# A nanobody against a clostridial plasmid stabilization protein

A phenylalanine near the N terminus was the only aromatic residue in the site examined here, a surface of strand, helix and loop on a plasmid stabilization system protein from Clostridia. The binder was a 126-residue nanobody. Its structures and binding outcomes were all computed, and none was tested by experiment.

Target sequence: MKIIFSKQALKFLSLQDAKTAKRIIDAIENNLSEKPFKGDIKVLKGREELRLRVGNIRVIFTVKGNEVHILTIGYRGDVYK

Starting nanobody: QVQLQESGGGLVQAGGSLRLSCAASERTDSINTMGWFRQGPGKEREFAAAIIWLIGRTYYADSVKGRFTISRDNDKNTVYLQMNSLKPDDTAVYYCAAAEKIIVGGRFYPSDADYWGQGTQVTVSS

Residues were numbered sequentially along each chain. In each round, a script made one mutation in the reference, the best design up to that point. The starting nanobody could not be placed reliably on the target.

## The CDR2 and CDR3 loops

With the starting design as the baseline, mutating isoleucine 55 to leucine in CDR2 lowered predicted affinity. The mutation only moved a branch point along the side chain, and since neither design docked convincingly, contacts offered no explanation.

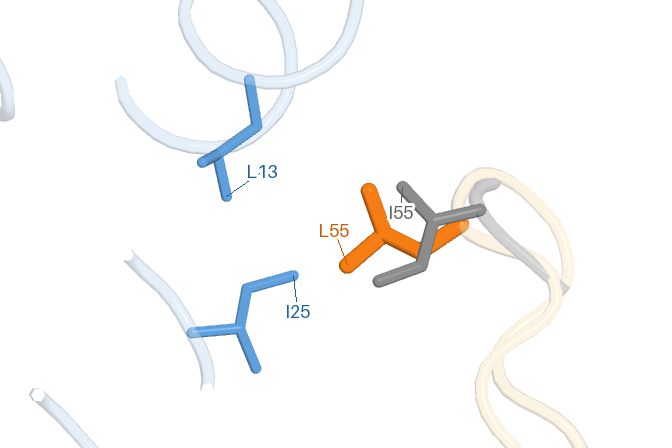
Isoleucine 55 to leucine near target Leu13 and Ile25, with the old binder laid onto the new pose (old side chain gray, new orange, target residues blue). In every panel, a dashed line is a polar contact in that particular model; a bond that most other predictions lack is treated as absent in the text.

Modeling suggested that, upon mutation of aspartate 112 to serine in CDR3, the binder lost affinity. A negative charge was removed, but the pose was uncertain both before and after.

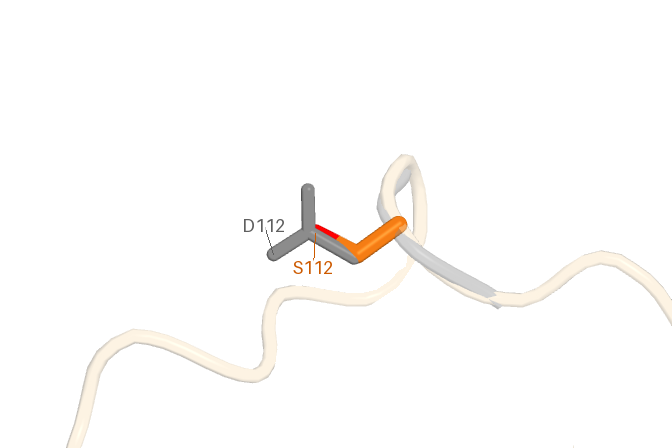
Aspartate 112 to serine, with the old binder laid onto the new pose and no target residue close enough to draw.

Changing valine 104 to tyrosine, also in CDR3, likely disfavored complex formation in the model. The larger aromatic side chain did not settle the binder on the target, so the cause remained unclear.

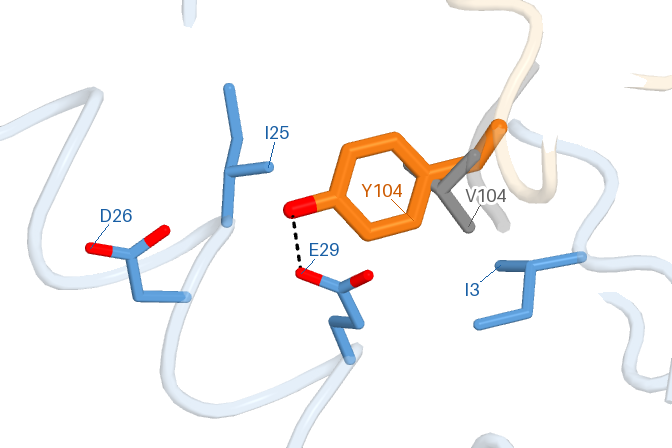
Valine 104 to tyrosine, with target Ile3, Ile25, Asp26 and Glu29.

The next round, aspartate 112 to proline, was predicted to bind worse than the reference. Again no dependable pose emerged. Both replacements at this position removed a carboxylate, which hinted that the charge was useful.

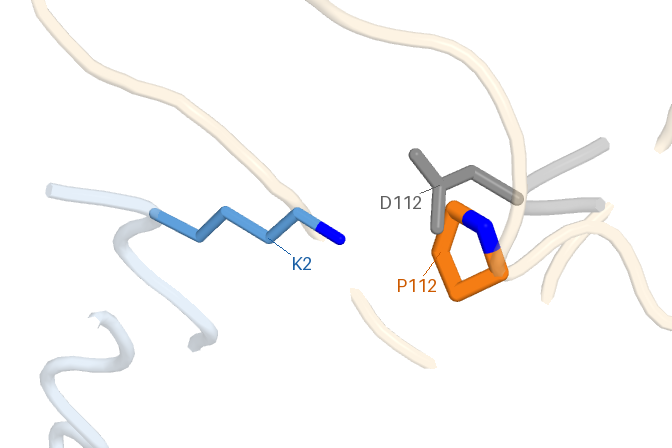
Aspartate 112 to proline, with target Lys2.

Mutating leucine 54 to lysine in CDR2 was expected to improve binding greatly, and this design became the reference. The binder now took up a defined position, with Lys54 lying against target Ala21 and hydrogen bonding to the backbone of target Leu13, Ser14 and Gln16. Backbone carbonyls at the end of a helix often lack partners, and the lysine's amino group probably supplied an anchor that leucine could not.

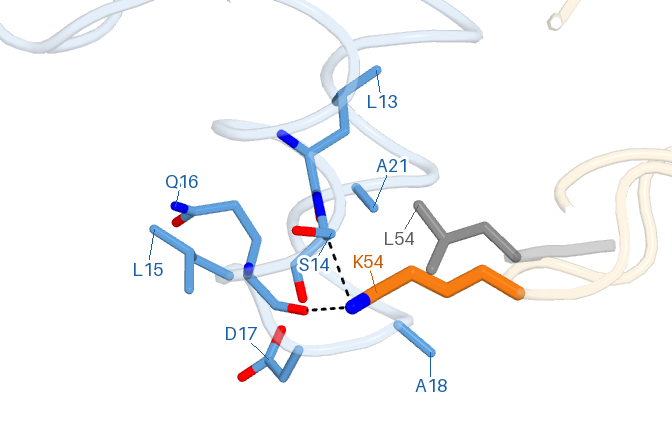
Leucine 54 to lysine, with target Leu13 through Ala18 and Ala21.

## CDR3 and the N-terminal strand

Against the Lys54 reference, mutating isoleucine 103 to aspartate in CDR3 sharply lowered predicted affinity. The isoleucine had rested against target Lys2, whereas the mutant could no longer be placed with confidence. An opposite charge was apparently no substitute for nonpolar contact with that lysine.

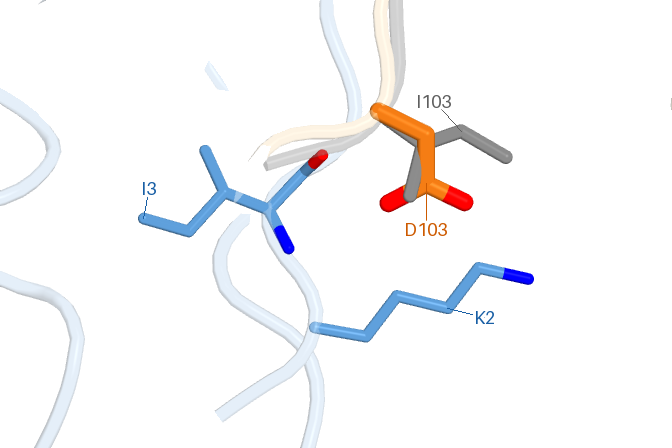
Isoleucine 103 to aspartate, with target Lys2 and Ile3.

Modeling indicated that changing isoleucine 103 to methionine also cost the binder much of its affinity. The flexible, unbranched side chain only grazed target Lys2 and Ile3, suggesting that hydrophobicity alone was insufficient.

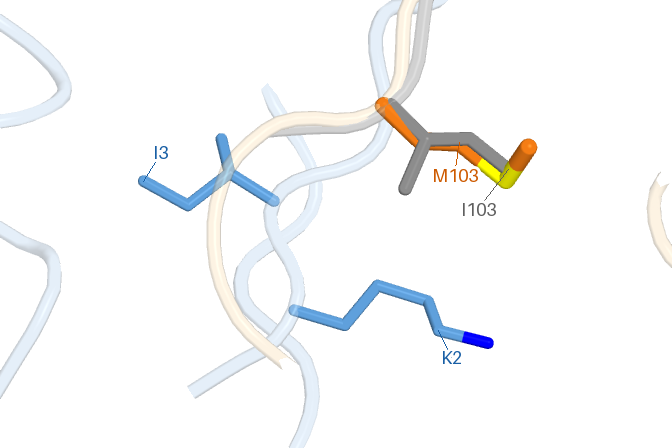
Isoleucine 103 to methionine, with target Lys2 and Ile3.

Mutation of isoleucine 103 to leucine was predicted to disfavor complex formation strongly. The contact with target Lys2 gave way to an unresolved pose. Because the two residues are isomers, the loss pointed to shape: isoleucine branches at the beta carbon, which suits an extended backbone.

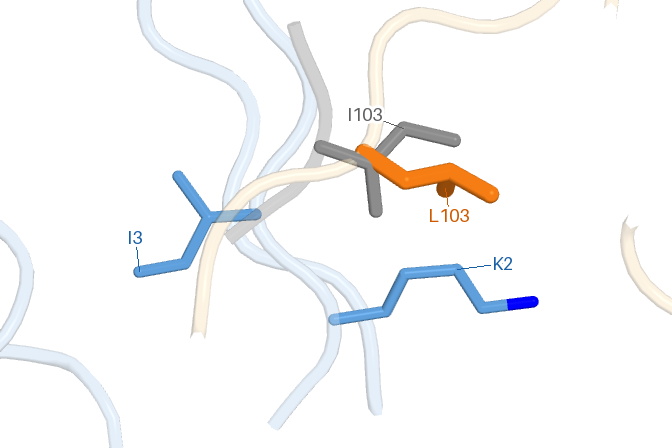
Isoleucine 103 to leucine, with target Lys2 and Ile3.

## Contacts across the helix and strand

Changing isoleucine 52 to valine in CDR2 gave far worse computed binding than the reference. Ile52 had made only glancing contact with target Ile25, yet removing one carbon left the pose uncertain. So small a contact hardly explained the loss, and the residue may instead have supported its own loop.

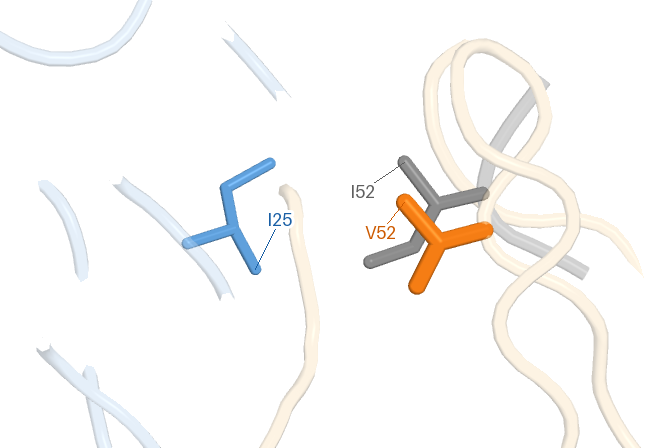
Isoleucine 52 to valine, with target Ile25.

Mutating isoleucine 103 to threonine was expected to weaken binding, though less severely than the earlier replacements there. Threonine kept the contact with target Lys2. As the only beta-branched substitute tried, it supported the inference that branching mattered, while its smaller, more polar side chain might account for the shortfall.

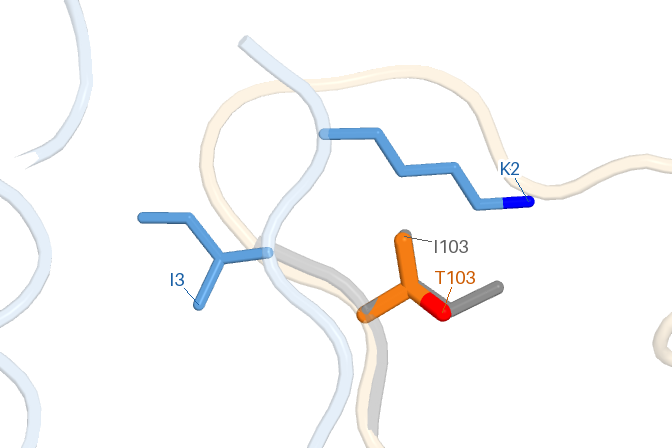
Isoleucine 103 to threonine, with target Lys2 and Ile3.

Relative to the reference, changing isoleucine 55 to valine lowered predicted affinity by a wide margin. Both side chains sat against Ala21, Lys22 and Ile25 of the target helix, so no partner was lost. Since leucine had also fared worse in the starting design, this patch may have needed both the size and the shape of isoleucine.

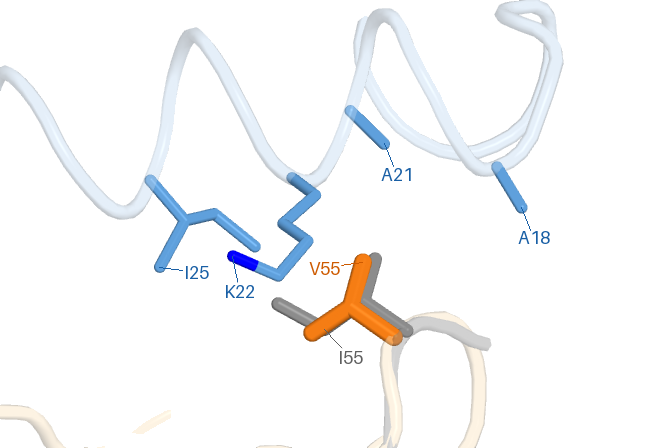
Isoleucine 55 to valine, with target Ala18, Ala21, Lys22 and Ile25.

Modeling suggested that the binder lost affinity upon mutation of glycine 105 to serine in CDR3. Glycine had brushed target Met1, Lys2 and Glu29, and serine made similarly faint contact with Met1, Glu29 and Ser33. The added side chain gained no firm interaction and may have restricted the loop's backbone.

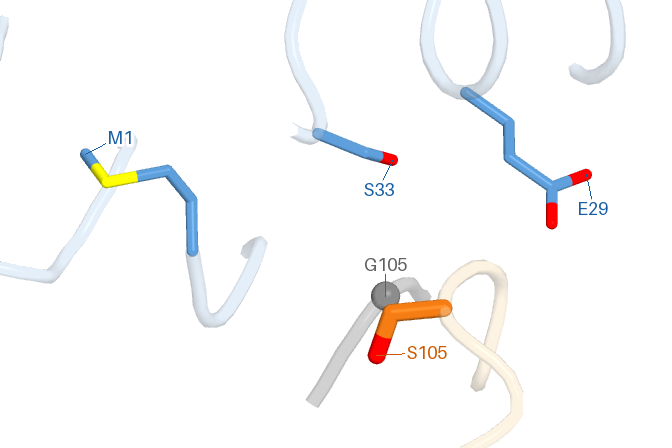
Glycine 105 to serine, with target Met1, Glu29 and Ser33.

## Polar contacts and the target's N terminus

Changing arginine 57 to lysine in CDR2 likely favored complex formation in the model, and the mutant, which retained Lys54, became the reference. Both residues formed salt bridges with target Asp26 and Glu29. The contacts therefore did not explain the gain, although the compact amino group may have fitted the acidic pair better.

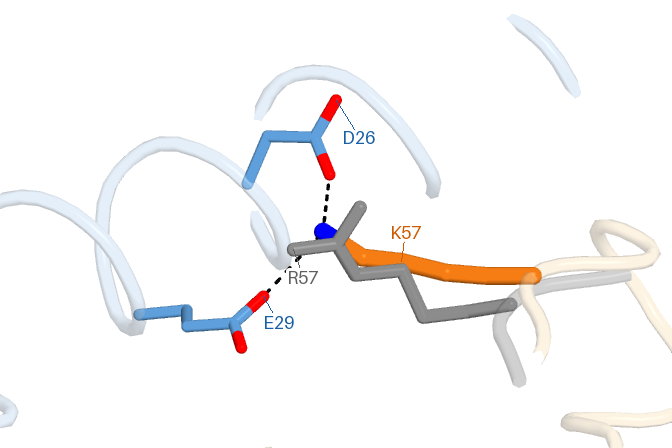
Arginine 57 to lysine, with target Asp26 and Glu29.

Mutating arginine 107 to aspartate in CDR3 gave predicted binding about equal to that of the reference, and it was not carried forward. Arginine had lightly touched target Met1 and Lys2, and aspartate only skimmed Lys2. Nearby, the binder's Ile103 gained contact with target Lys2, while its Val104 met target Ile3 and formed a backbone-to-backbone hydrogen bond with it. Tolerance of the charge reversal suggested that side chain 107 was peripheral.

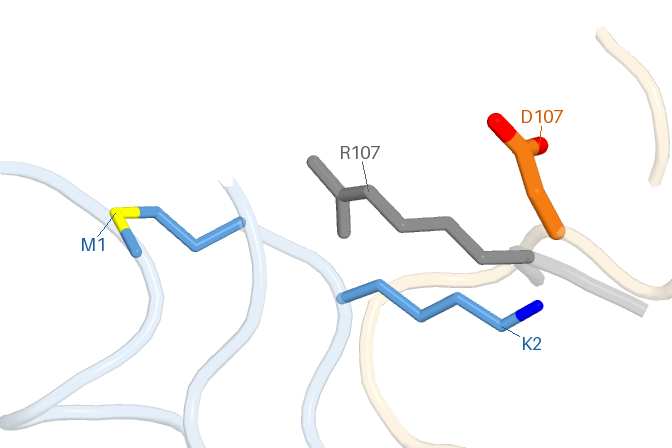
Arginine 107 to aspartate, with target Met1 and Lys2.

Mutation of lysine 101 to glutamine in CDR3 was expected to improve binding, and it joined Lys54 and Lys57 in the reference. Lys101 had held no lasting target contact, whereas glutamine lay against target Ile4 and Phe5 and hydrogen bonded to the Phe5 backbone. A neutral amide plausibly suited this nonpolar strand edge better than a charge. The binder's Val104 also shifted from target Phe5 to Ile3, and its Ile102 and Lys54 gained contact with target Ile25 and Leu13, respectively.

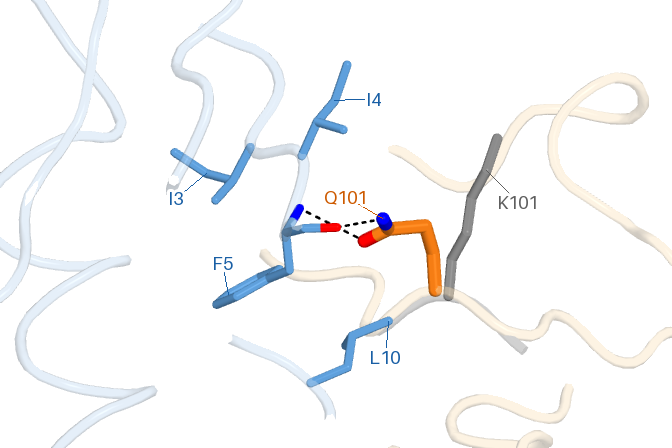
Lysine 101 to glutamine, with target Ile3, Ile4, Phe5 and Leu10.

With that design as the baseline, changing glycine 105 to tyrosine lowered predicted affinity, so the reference stood. Tyrosine spread over target Met1, Lys2 and Ile3 and hydrogen bonded to the Met1 backbone. However, glycine's backbone hydrogen bond to target Glu29 disappeared, as did the contact between binder Lys54 and target Leu13. As with serine, adding a side chain seemed to disturb the loop's fit.

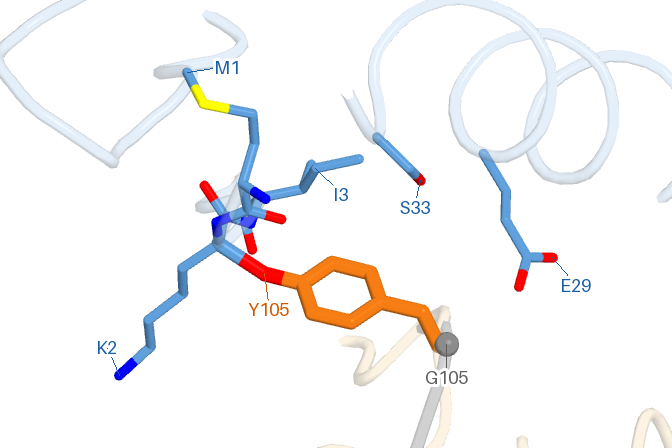
Glycine 105 to tyrosine, with target Met1, Lys2, Ile3, Glu29 and Ser33.

## The assembled interface

The best design carried leucine 54 to lysine, arginine 57 to lysine and lysine 101 to glutamine. It had a confidently modeled interface and was predicted to bind far better than the start.

Final nanobody: QVQLQESGGGLVQAGGSLRLSCAASERTDSINTMGWFRQGPGKEREFAAAIIWKIGKTYYADSVKGRFTISRDNDKNTVYLQMNSLKPDDTAVYYCAAAEQIIVGGRFYPSDADYWGQGTQVTVSS

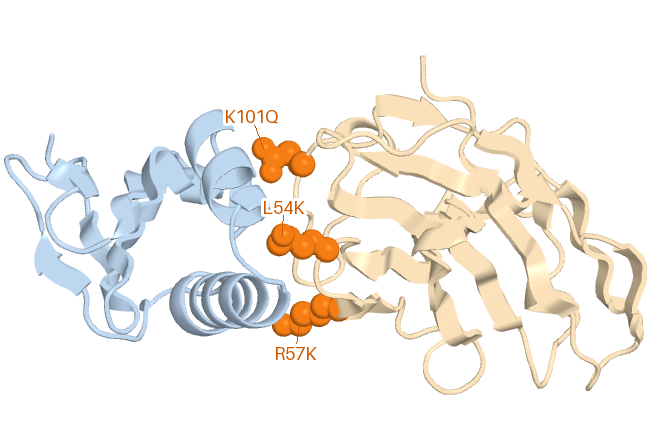
The final complex, with the target pale blue, the binder pale orange and the side chains that differ from the start as orange spheres.

In CDR2, the predictions favored lysine at 54 to hydrogen bond with the backbone of target Ser14 and Gln16, and isoleucine at 55 to cover target Ala21, Lys22 and Ile25. Lysine at 57 served the target's acidic pair, Asp26 and Glu29, and the binder's untested Tyr59 added a hydrogen bond to Glu29.

In CDR3, they favored a neutral amide at 101 beside target Phe5, followed by nonpolar side chains: Ile102 against target Phe5, Leu10 and Ile25, and Val104 against target Ile3 and Glu29. Isoleucine was preferred at 103, although it was not among the final design's main contacts. Gly105 and Arg107 hydrogen bonded through their backbones to target Glu29 and Lys2, respectively, and Asp112 formed a salt bridge with target Lys2.

The predictions argued against shortening Ile52 or Ile55, replacing Ile103 even with its isomer, and adding a side chain at 105. With less certainty, because those rounds lacked a reliable pose, they also disfavored tyrosine at 104 and loss of the negative charge at 112.